# Designing a nanobody against a Flavobacteriales plasmid stabilization protein

The target is a plasmid stabilization system protein from Flavobacteriales: MRYNLVILDQAQEEINQAYKYYLEISFSVMKSFDDQLEKAYQSLETNPFFQFRYKRLRALPFKSFPYMIFFDINEEEKVVYIYSVFNTNQSPEKYPDR

The starting nanobody, numbered sequentially along its chain: EVKLVESGGGLVQPGGSLRLSCAASGSISSLFSVGWYRQTPGKQRDLVADIFRYGATIYGDSVKGRFTISRDNTKNTVYLQMNSLKPEDTAVYYCYGADSDDNAYWGQGTQVTVSS

Backbone model:
Amino acid sequence: MRYNLVILDQAQEEINQAYKYYLEISFSVMKSFDDQLEKAYQSLETNPFFQFRYKRLRALPFKSFPYMIFFDINEEEKVVYIYSVFNTNQSPEKYPDR
Amino acid sequence: EVKLVESGGGLVQPGGSLRLSCAASGSISSLFSVGWYRQTPGKQRDLVADIFRYGATIYGDSVKGRFTISRDNTKNTVYLQMNSLKPEDTAVYYCYGADSDDNAYWGQGTQVTVSS
């Protein structure tokens, strides 16, 4: 069973900013971030049933980076909507409001 | 092995637009990223834009908002749409690709000249 991922505009912009930030450190660090994003996407595509962490959204934390993916599931359409790839060094007040 | 070929360079007036193309002879999907660097004589190559395998994009600060990178996997090609061109954008533009081991693949470059 596979889910399609829909990356919403806020999440895409947050991802772009993360890639730029880590590339300015080094290609190796940015590549490590990319690898964890790939693993997170694969998890969401195959088994997205992580617990709710904030209001109606579920969260999947990165292992080695200070980021969490906030998402929701449309089971009928088999779609995972990715609302935010959130830098956890920010205040929880800035969590996505969905 | 991937070979990259640029096209679309030329002479344009300030405020004008130009679209660069980078066609890959190997599989573009084997690359971790594909993008554009530019160089003026005597200076280092500067990142213009980069697009990654999952659609993430990076822009240099001086071009953000004016340039747009995109990828067409069916044509194995990456595009750079350049709008609101300034004389400071004059440079040789190189298509660049990187694999997962940070091996670089460079095109031969295409000249863009913005002159009033």

All structures here are modeled, and every binding outcome is a prediction drawn from them rather than a measurement.

## The CDR loops and the target's helices

What does R53Y+D102M do to the starting design, our baseline? Predicted affinity falls sharply. In CDR2, Arg53 forms salt bridges with the target's Asp34, Asp35 and Glu38, while Asp102 in CDR3 rests against target Phe27. Tyrosine cannot supply arginine's charge, a plausible cost, but the variant has no reliable pose in which to check.

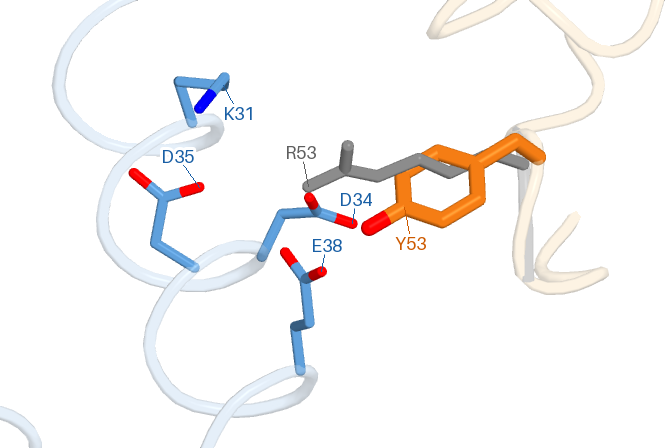
R53Y, laid onto the earlier design's pose near target Lys31, Asp34, Asp35 and Glu38, with the old side chain gray, the new one orange and target residues blue. In every panel, a dashed line is a polar contact in that particular model; the text follows the consensus of the predictions, so the two can differ.

How about F32Y+T57Q? Predicted binding is greatly reduced, and the model cannot place the binder with confidence. Phe32 in CDR1 lies against the target's Phe27, Met30, Lys31 and Asp34, and Thr57 in CDR2 hydrogen-bonds to target Asn16. An added hydroxyl at 32 or a longer side chain at 57 could disturb either fit.

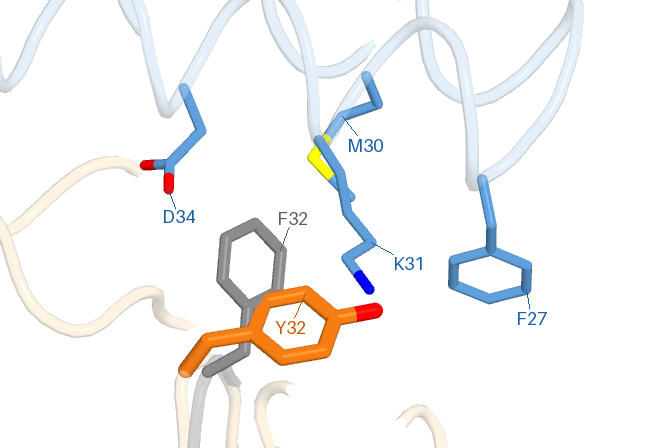
F32Y beside target Phe27, Met30, Lys31 and Asp34.

Where does I58F+S100G take us? To much lower predicted affinity, with no settled pose. Ile58 in CDR2 nestles against the target's Tyr19, Lys20 and Leu23, where a rigid ring may be too bulky. Ser100 only grazes target Phe27 and Lys31, though glycine could loosen CDR3.

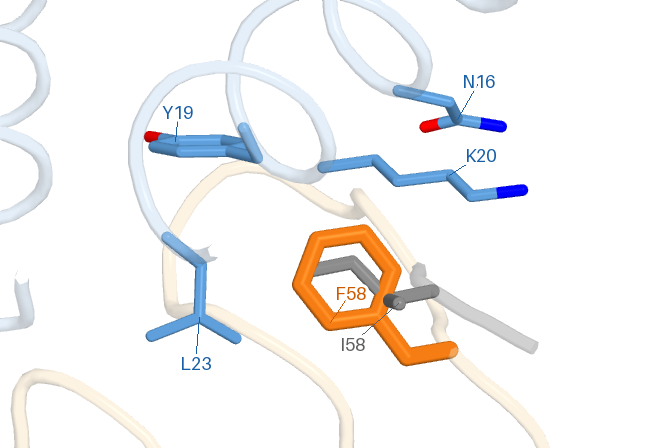
I58F beside target Asn16, Tyr19, Lys20 and Leu23.

What follows from F52H+D101G? Predicted affinity drops steeply, and the binder's placement becomes uncertain. Phe52 in CDR2 covers the target's Tyr19 and Met30, a greasy surface that probably suits the more polar histidine less well. Asp101 has no lasting target contact, so any effect there may come through the shape of CDR3.

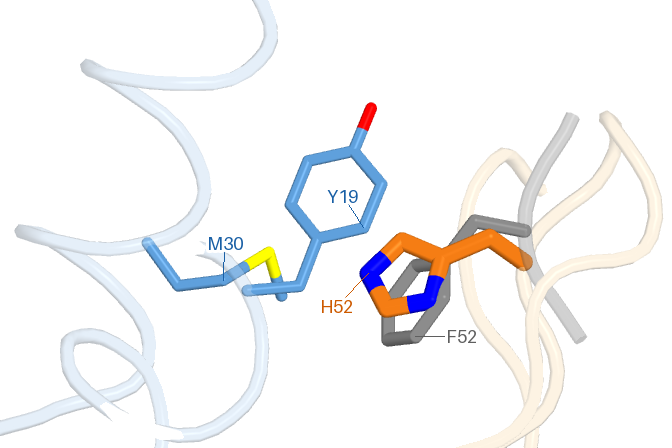
F52H beside target Tyr19 and Met30.

And G55N+I58D, both in CDR2? Predicted binding is much reduced, with no trustworthy pose. Gly55 merely brushes the target's Gln12 and Asn16. Aspartate at 58 would put a charge where isoleucine meets target Tyr19 and Leu23, a desolvation cost that nearby Lys20 may not repay.

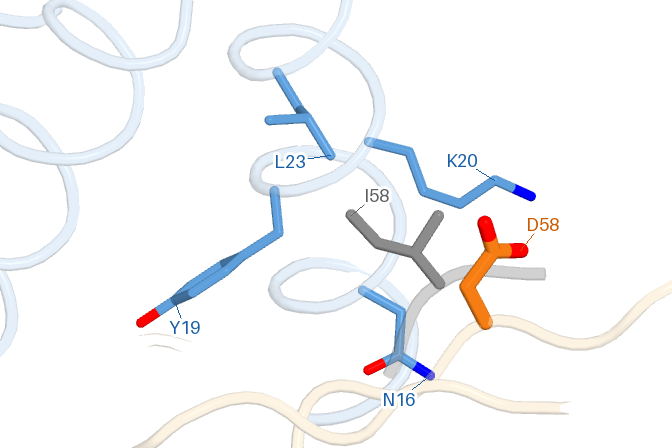
I58D beside target Asn16, Tyr19, Lys20 and Leu23.

What happens with F32R+Y54N+T57A? There is a large fall in predicted affinity, and no dependable complex emerges. Position 32 trades a hydrophobic ring for a charge near target Lys31. Position 54 in CDR2 gives up the tyrosine that hydrogen-bonds to target Glu38 and leans on Tyr41, and alanine lacks the hydroxyl Thr57 offers target Asn16. Any of these could contribute.

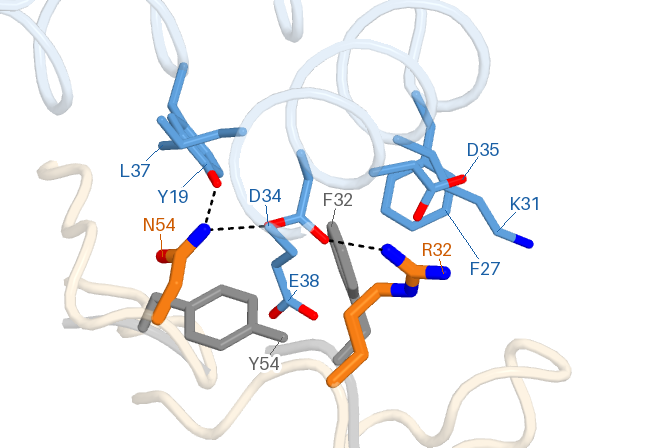
F32R and Y54N among target residues including Phe27, Lys31, Asp34 and Glu38.

What of F32L+Y59L? Predicted binding is improved, and this variant becomes the baseline. Leu32 meets the target's Phe27, Met30, Lys31 and Asp34 just as phenylalanine did, so the site does not appear to need a ring. Position 59 in CDR2 skims target Lys20 both before and after. The contacts do not explain the gain, and neither substitution can claim it alone.

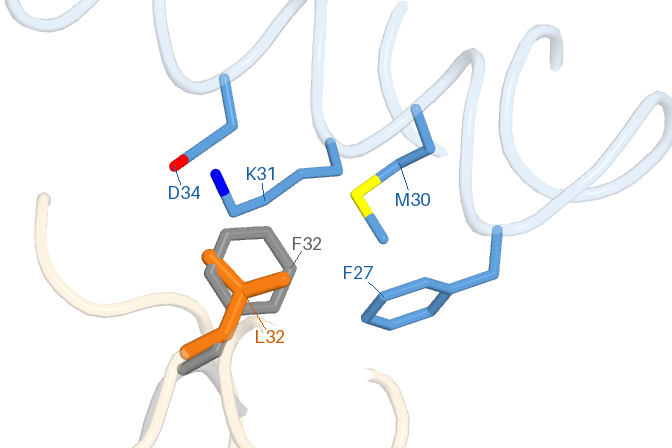
F32L beside target Phe27, Met30, Lys31 and Asp34.

## CDR2 and the surrounding loops

How does Y54R+I58V+A98V compare? Predicted affinity rises, and all three substitutions are carried forward. Arg54 replaces tyrosine's hydrogen bond with salt bridges to the target's Glu38 and Glu45 while still lying against Tyr41. Its long, positively tipped side chain seems well matched to that acidic stretch of helix.

Val58 keeps target Tyr19 and Lys20 but lets go of Leu23, and Val98 in CDR3 settles onto target Phe27, which alanine hardly reached. Elsewhere, Leu32 leaves target Met30, Asp102 leaves Phe27, and Arg53 no longer sits close to the like charge of Lys31. The credit belongs to the set.

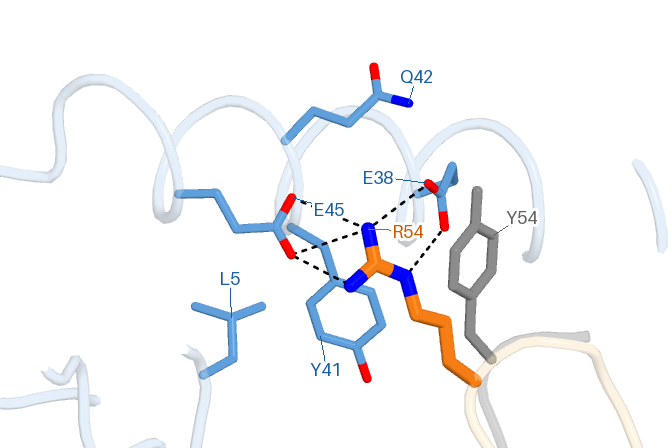
Y54R beside target Leu5, Glu38, Tyr41, Gln42 and Glu45.

What comes of L32V+R53F? Predicted binding is greatly reduced. The shorter Val32 loses target Phe27 and only grazes Lys31 and Asp34. In this baseline Arg53 forms a salt bridge with target Asp34 and rests on Glu38, whereas Phe53 holds no steady contact. Lost reach and lost charge are both likely costs.

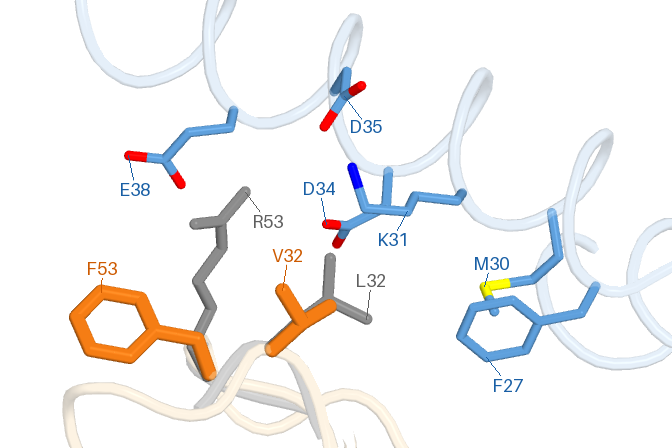
L32V and R53F among target residues including Phe27, Lys31, Asp34 and Glu38.

How does CDR2 take F52S+R53Y+V58I? Predicted affinity falls a long way, leaving no credible pose. Serine removes the ring that covers target Tyr19 and Met30, and tyrosine removes the charge paired with target Asp34. Ile58, facing target Tyr19 and Lys20, was accommodated in earlier baselines, so the other two substitutions are the likelier causes.

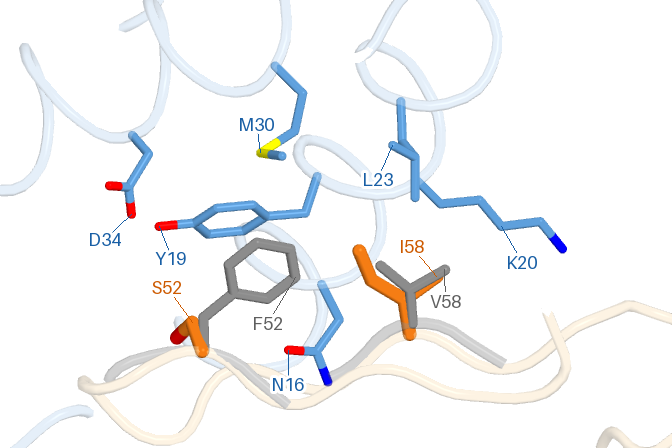
V58I and F52S, laid onto the earlier design's pose near target Tyr19, Lys20, Leu23 and Met30.

What do we get from R54Q+L59Y? A large reduction in predicted binding. Gln54 hydrogen-bonds to target Glu38 and lies against it, but the salt bridges with Glu38 and Glu45 are gone, as is the contact with Tyr41. Tyr59 gains a backbone hydrogen bond to target Lys20. The result suggests that a neutral amide is a poor stand-in for arginine, although Tyr59 may share the cost.

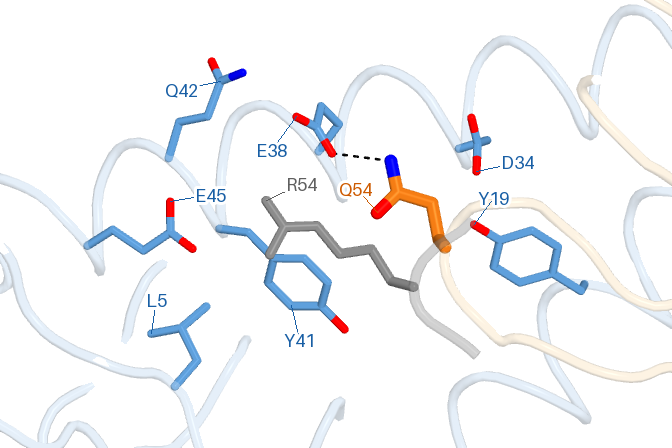
R54Q among target residues including Glu38, Tyr41 and Glu45.

Now, what about R54I+G55R+T57N? Predicted affinity is far lower. Ile54 makes no stable contact, giving up the target's Glu38, Tyr41 and Glu45. Arg55, replacing a glycine that scarcely met the target, forms salt bridges with Asp34 and Glu38, lies against Leu37 and makes a backbone hydrogen bond to Gln12.

Asn57 keeps the backbone hydrogen bond to target Asn16. The binder's Ser33 and Phe52 also pick up target Phe27, and Phe52 reaches Asp34. New contacts therefore need not mean better predicted binding, and an arginine next door apparently does not make up for the one lost at 54.

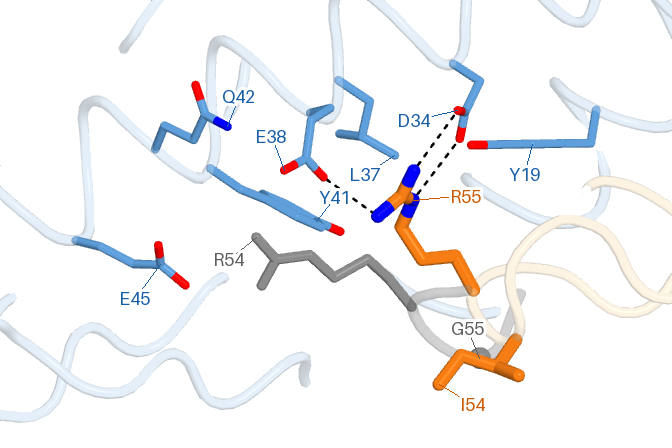
G55R and R54I among target residues including Asp34, Leu37, Glu38, Tyr41 and Glu45.

## CDR3 and its neighbors near target Phe27 and Lys31

What is the effect of L32Y+D102G? Predicted binding is reduced. Tyr32 keeps leucine's contacts with the target's Phe27, Lys31 and Asp34 and adds Met30. Asp102 rests on target Lys31 in this baseline, and glycine loses that hold. The lost contact, a floppier CDR3 or a poorer fit of the ring could each be responsible.

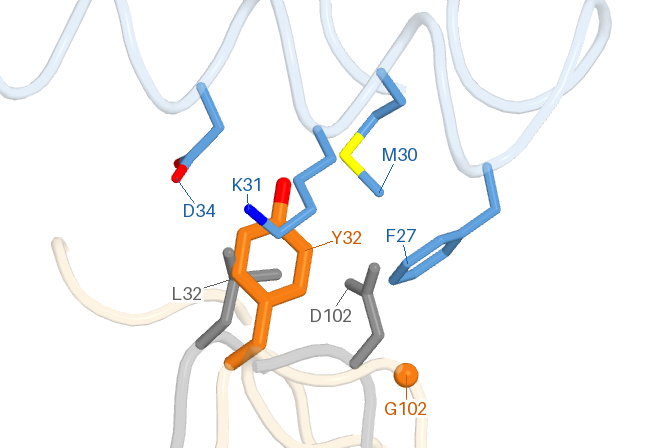
L32Y and D102G near target Phe27, Met30, Lys31 and Asp34.

How does R53K+G55Q+D102W fare? Predicted affinity falls heavily, and the model finds no convincing placement. Lysine keeps the charge with which Arg53 pairs with target Asp34, but not its broad guanidinium group. Gln55 adds a side chain near target Gln12, and Trp102 puts a large ring where aspartate meets target Lys31. Crowding is possible, but without a pose it remains a guess.

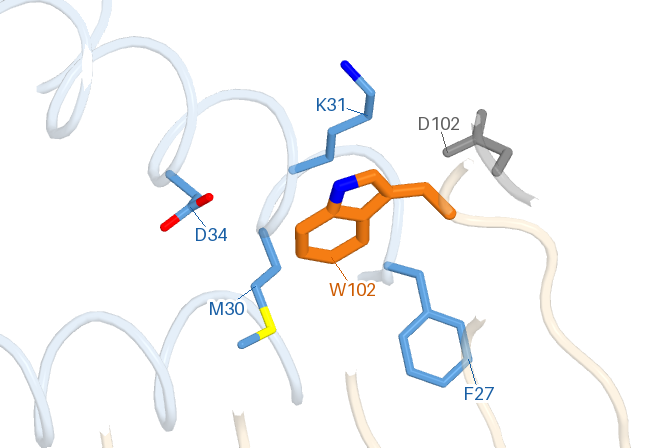
D102W near target Phe27, Met30, Lys31 and Asp34.

What happens when D99N+S100D moves a negative charge along CDR3? Predicted affinity rises, making this the new baseline. Asp99 had no steady target contact, and Asn99 just brushes target Phe27. Where Ser100 only grazed target Lys31, Asp100 lies against it and forms a salt bridge.

Leu32 also regains target Met30, and Asp102 returns to Phe27. Against that, Asp100 sits near the like charge of target Asp34, and Arg53 loses its salt bridge to that residue. The pairing with Lys31 is a reasonable explanation for the gain, though neither substitution is tested alone.

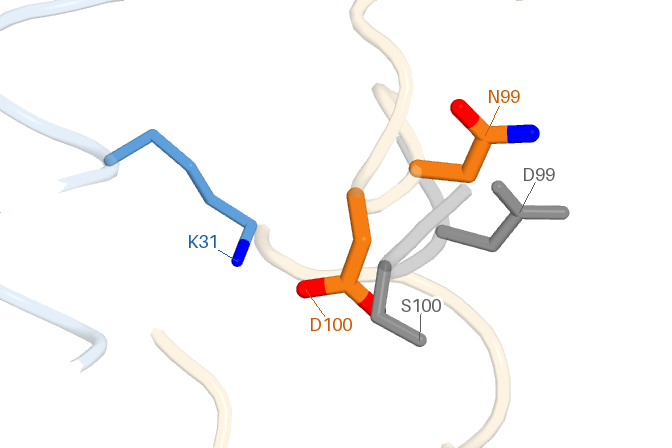
S100D and D99N with target Lys31.

And L32F+D102K? Predicted binding is reduced. Phe32 retains the target's Phe27, Met30 and Asp34 and adds Lys31, while Lys102 rests on Phe27 as aspartate did. Asp100 is even relieved of its closeness to target Asp34. These contacts do not account for the decline, although a positive charge near target Lys31 may be unwelcome.

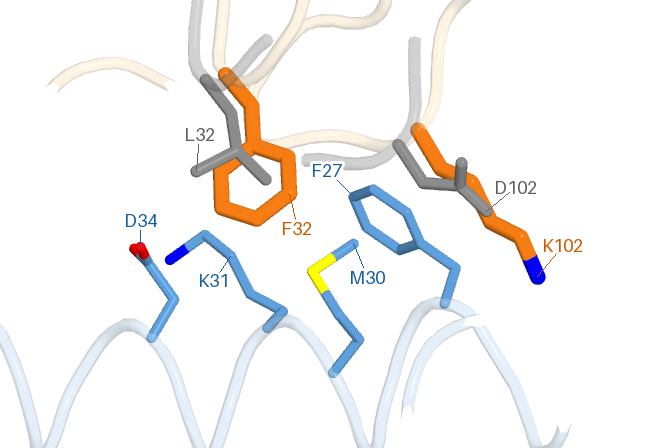
L32F and D102K near target Phe27, Met30, Lys31 and Asp34.

## The whole interface

The best design carries F32L+Y54R+I58V+Y59L+A98V+D99N+S100D. Its predicted affinity is far above that of the start, and its interface is modeled with confidence.

Its sequence is: EVKLVESGGGLVQPGGSLRLSCAASGSISSLLSVGWYRQTPGKQRDLVADIFRRGATVLGDSVKGRFTISRDNTKNTVYLQMNSLKPEDTAVYYCYGVNDDDNAYWGQGTQVTVSS

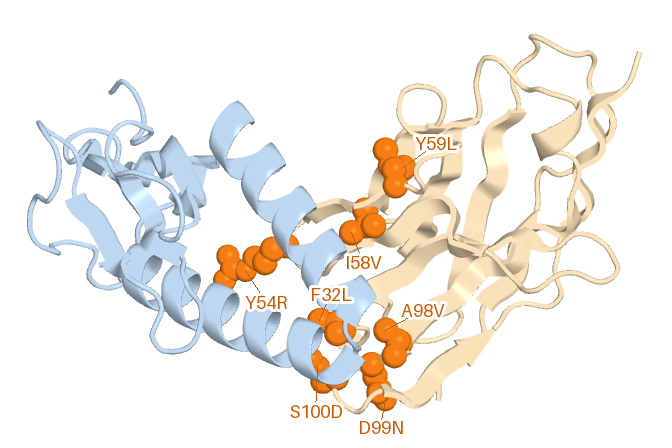
The whole final complex, with the target pale blue, the binder pale orange and the side chains that differ from the start as orange spheres.

What does this target want from a binder? The predictions favor hydrophobic cover for its helical surface: Leu32 against target Phe27 and Met30, Phe52 against Tyr19 and Met30, compact Ala56 and Val58 against Tyr19, and Val98 against Phe27.

Around that patch, they favor complementary charges. Arg54 pairs with target Glu38 and Glu45, Asp100 with Lys31, and the framework's Asp61 and Lys64 with Lys20 and Glu13. Thr57 adds hydrogen bonding to target Asn16. Arg53 and Asp102 also look worth keeping, since every trial replacing either lowers predicted binding, even though Arg53 ends without a salt bridge.

Because substitutions always come in groups, the cautions are inferences. The predictions disfavor polar replacements for Phe52, a ring or an acid at 58, and giving up the positive charge at 54. They also lean against larger residues in place of Gly55, and toward leucine at 32 over valine, arginine or an aromatic ring.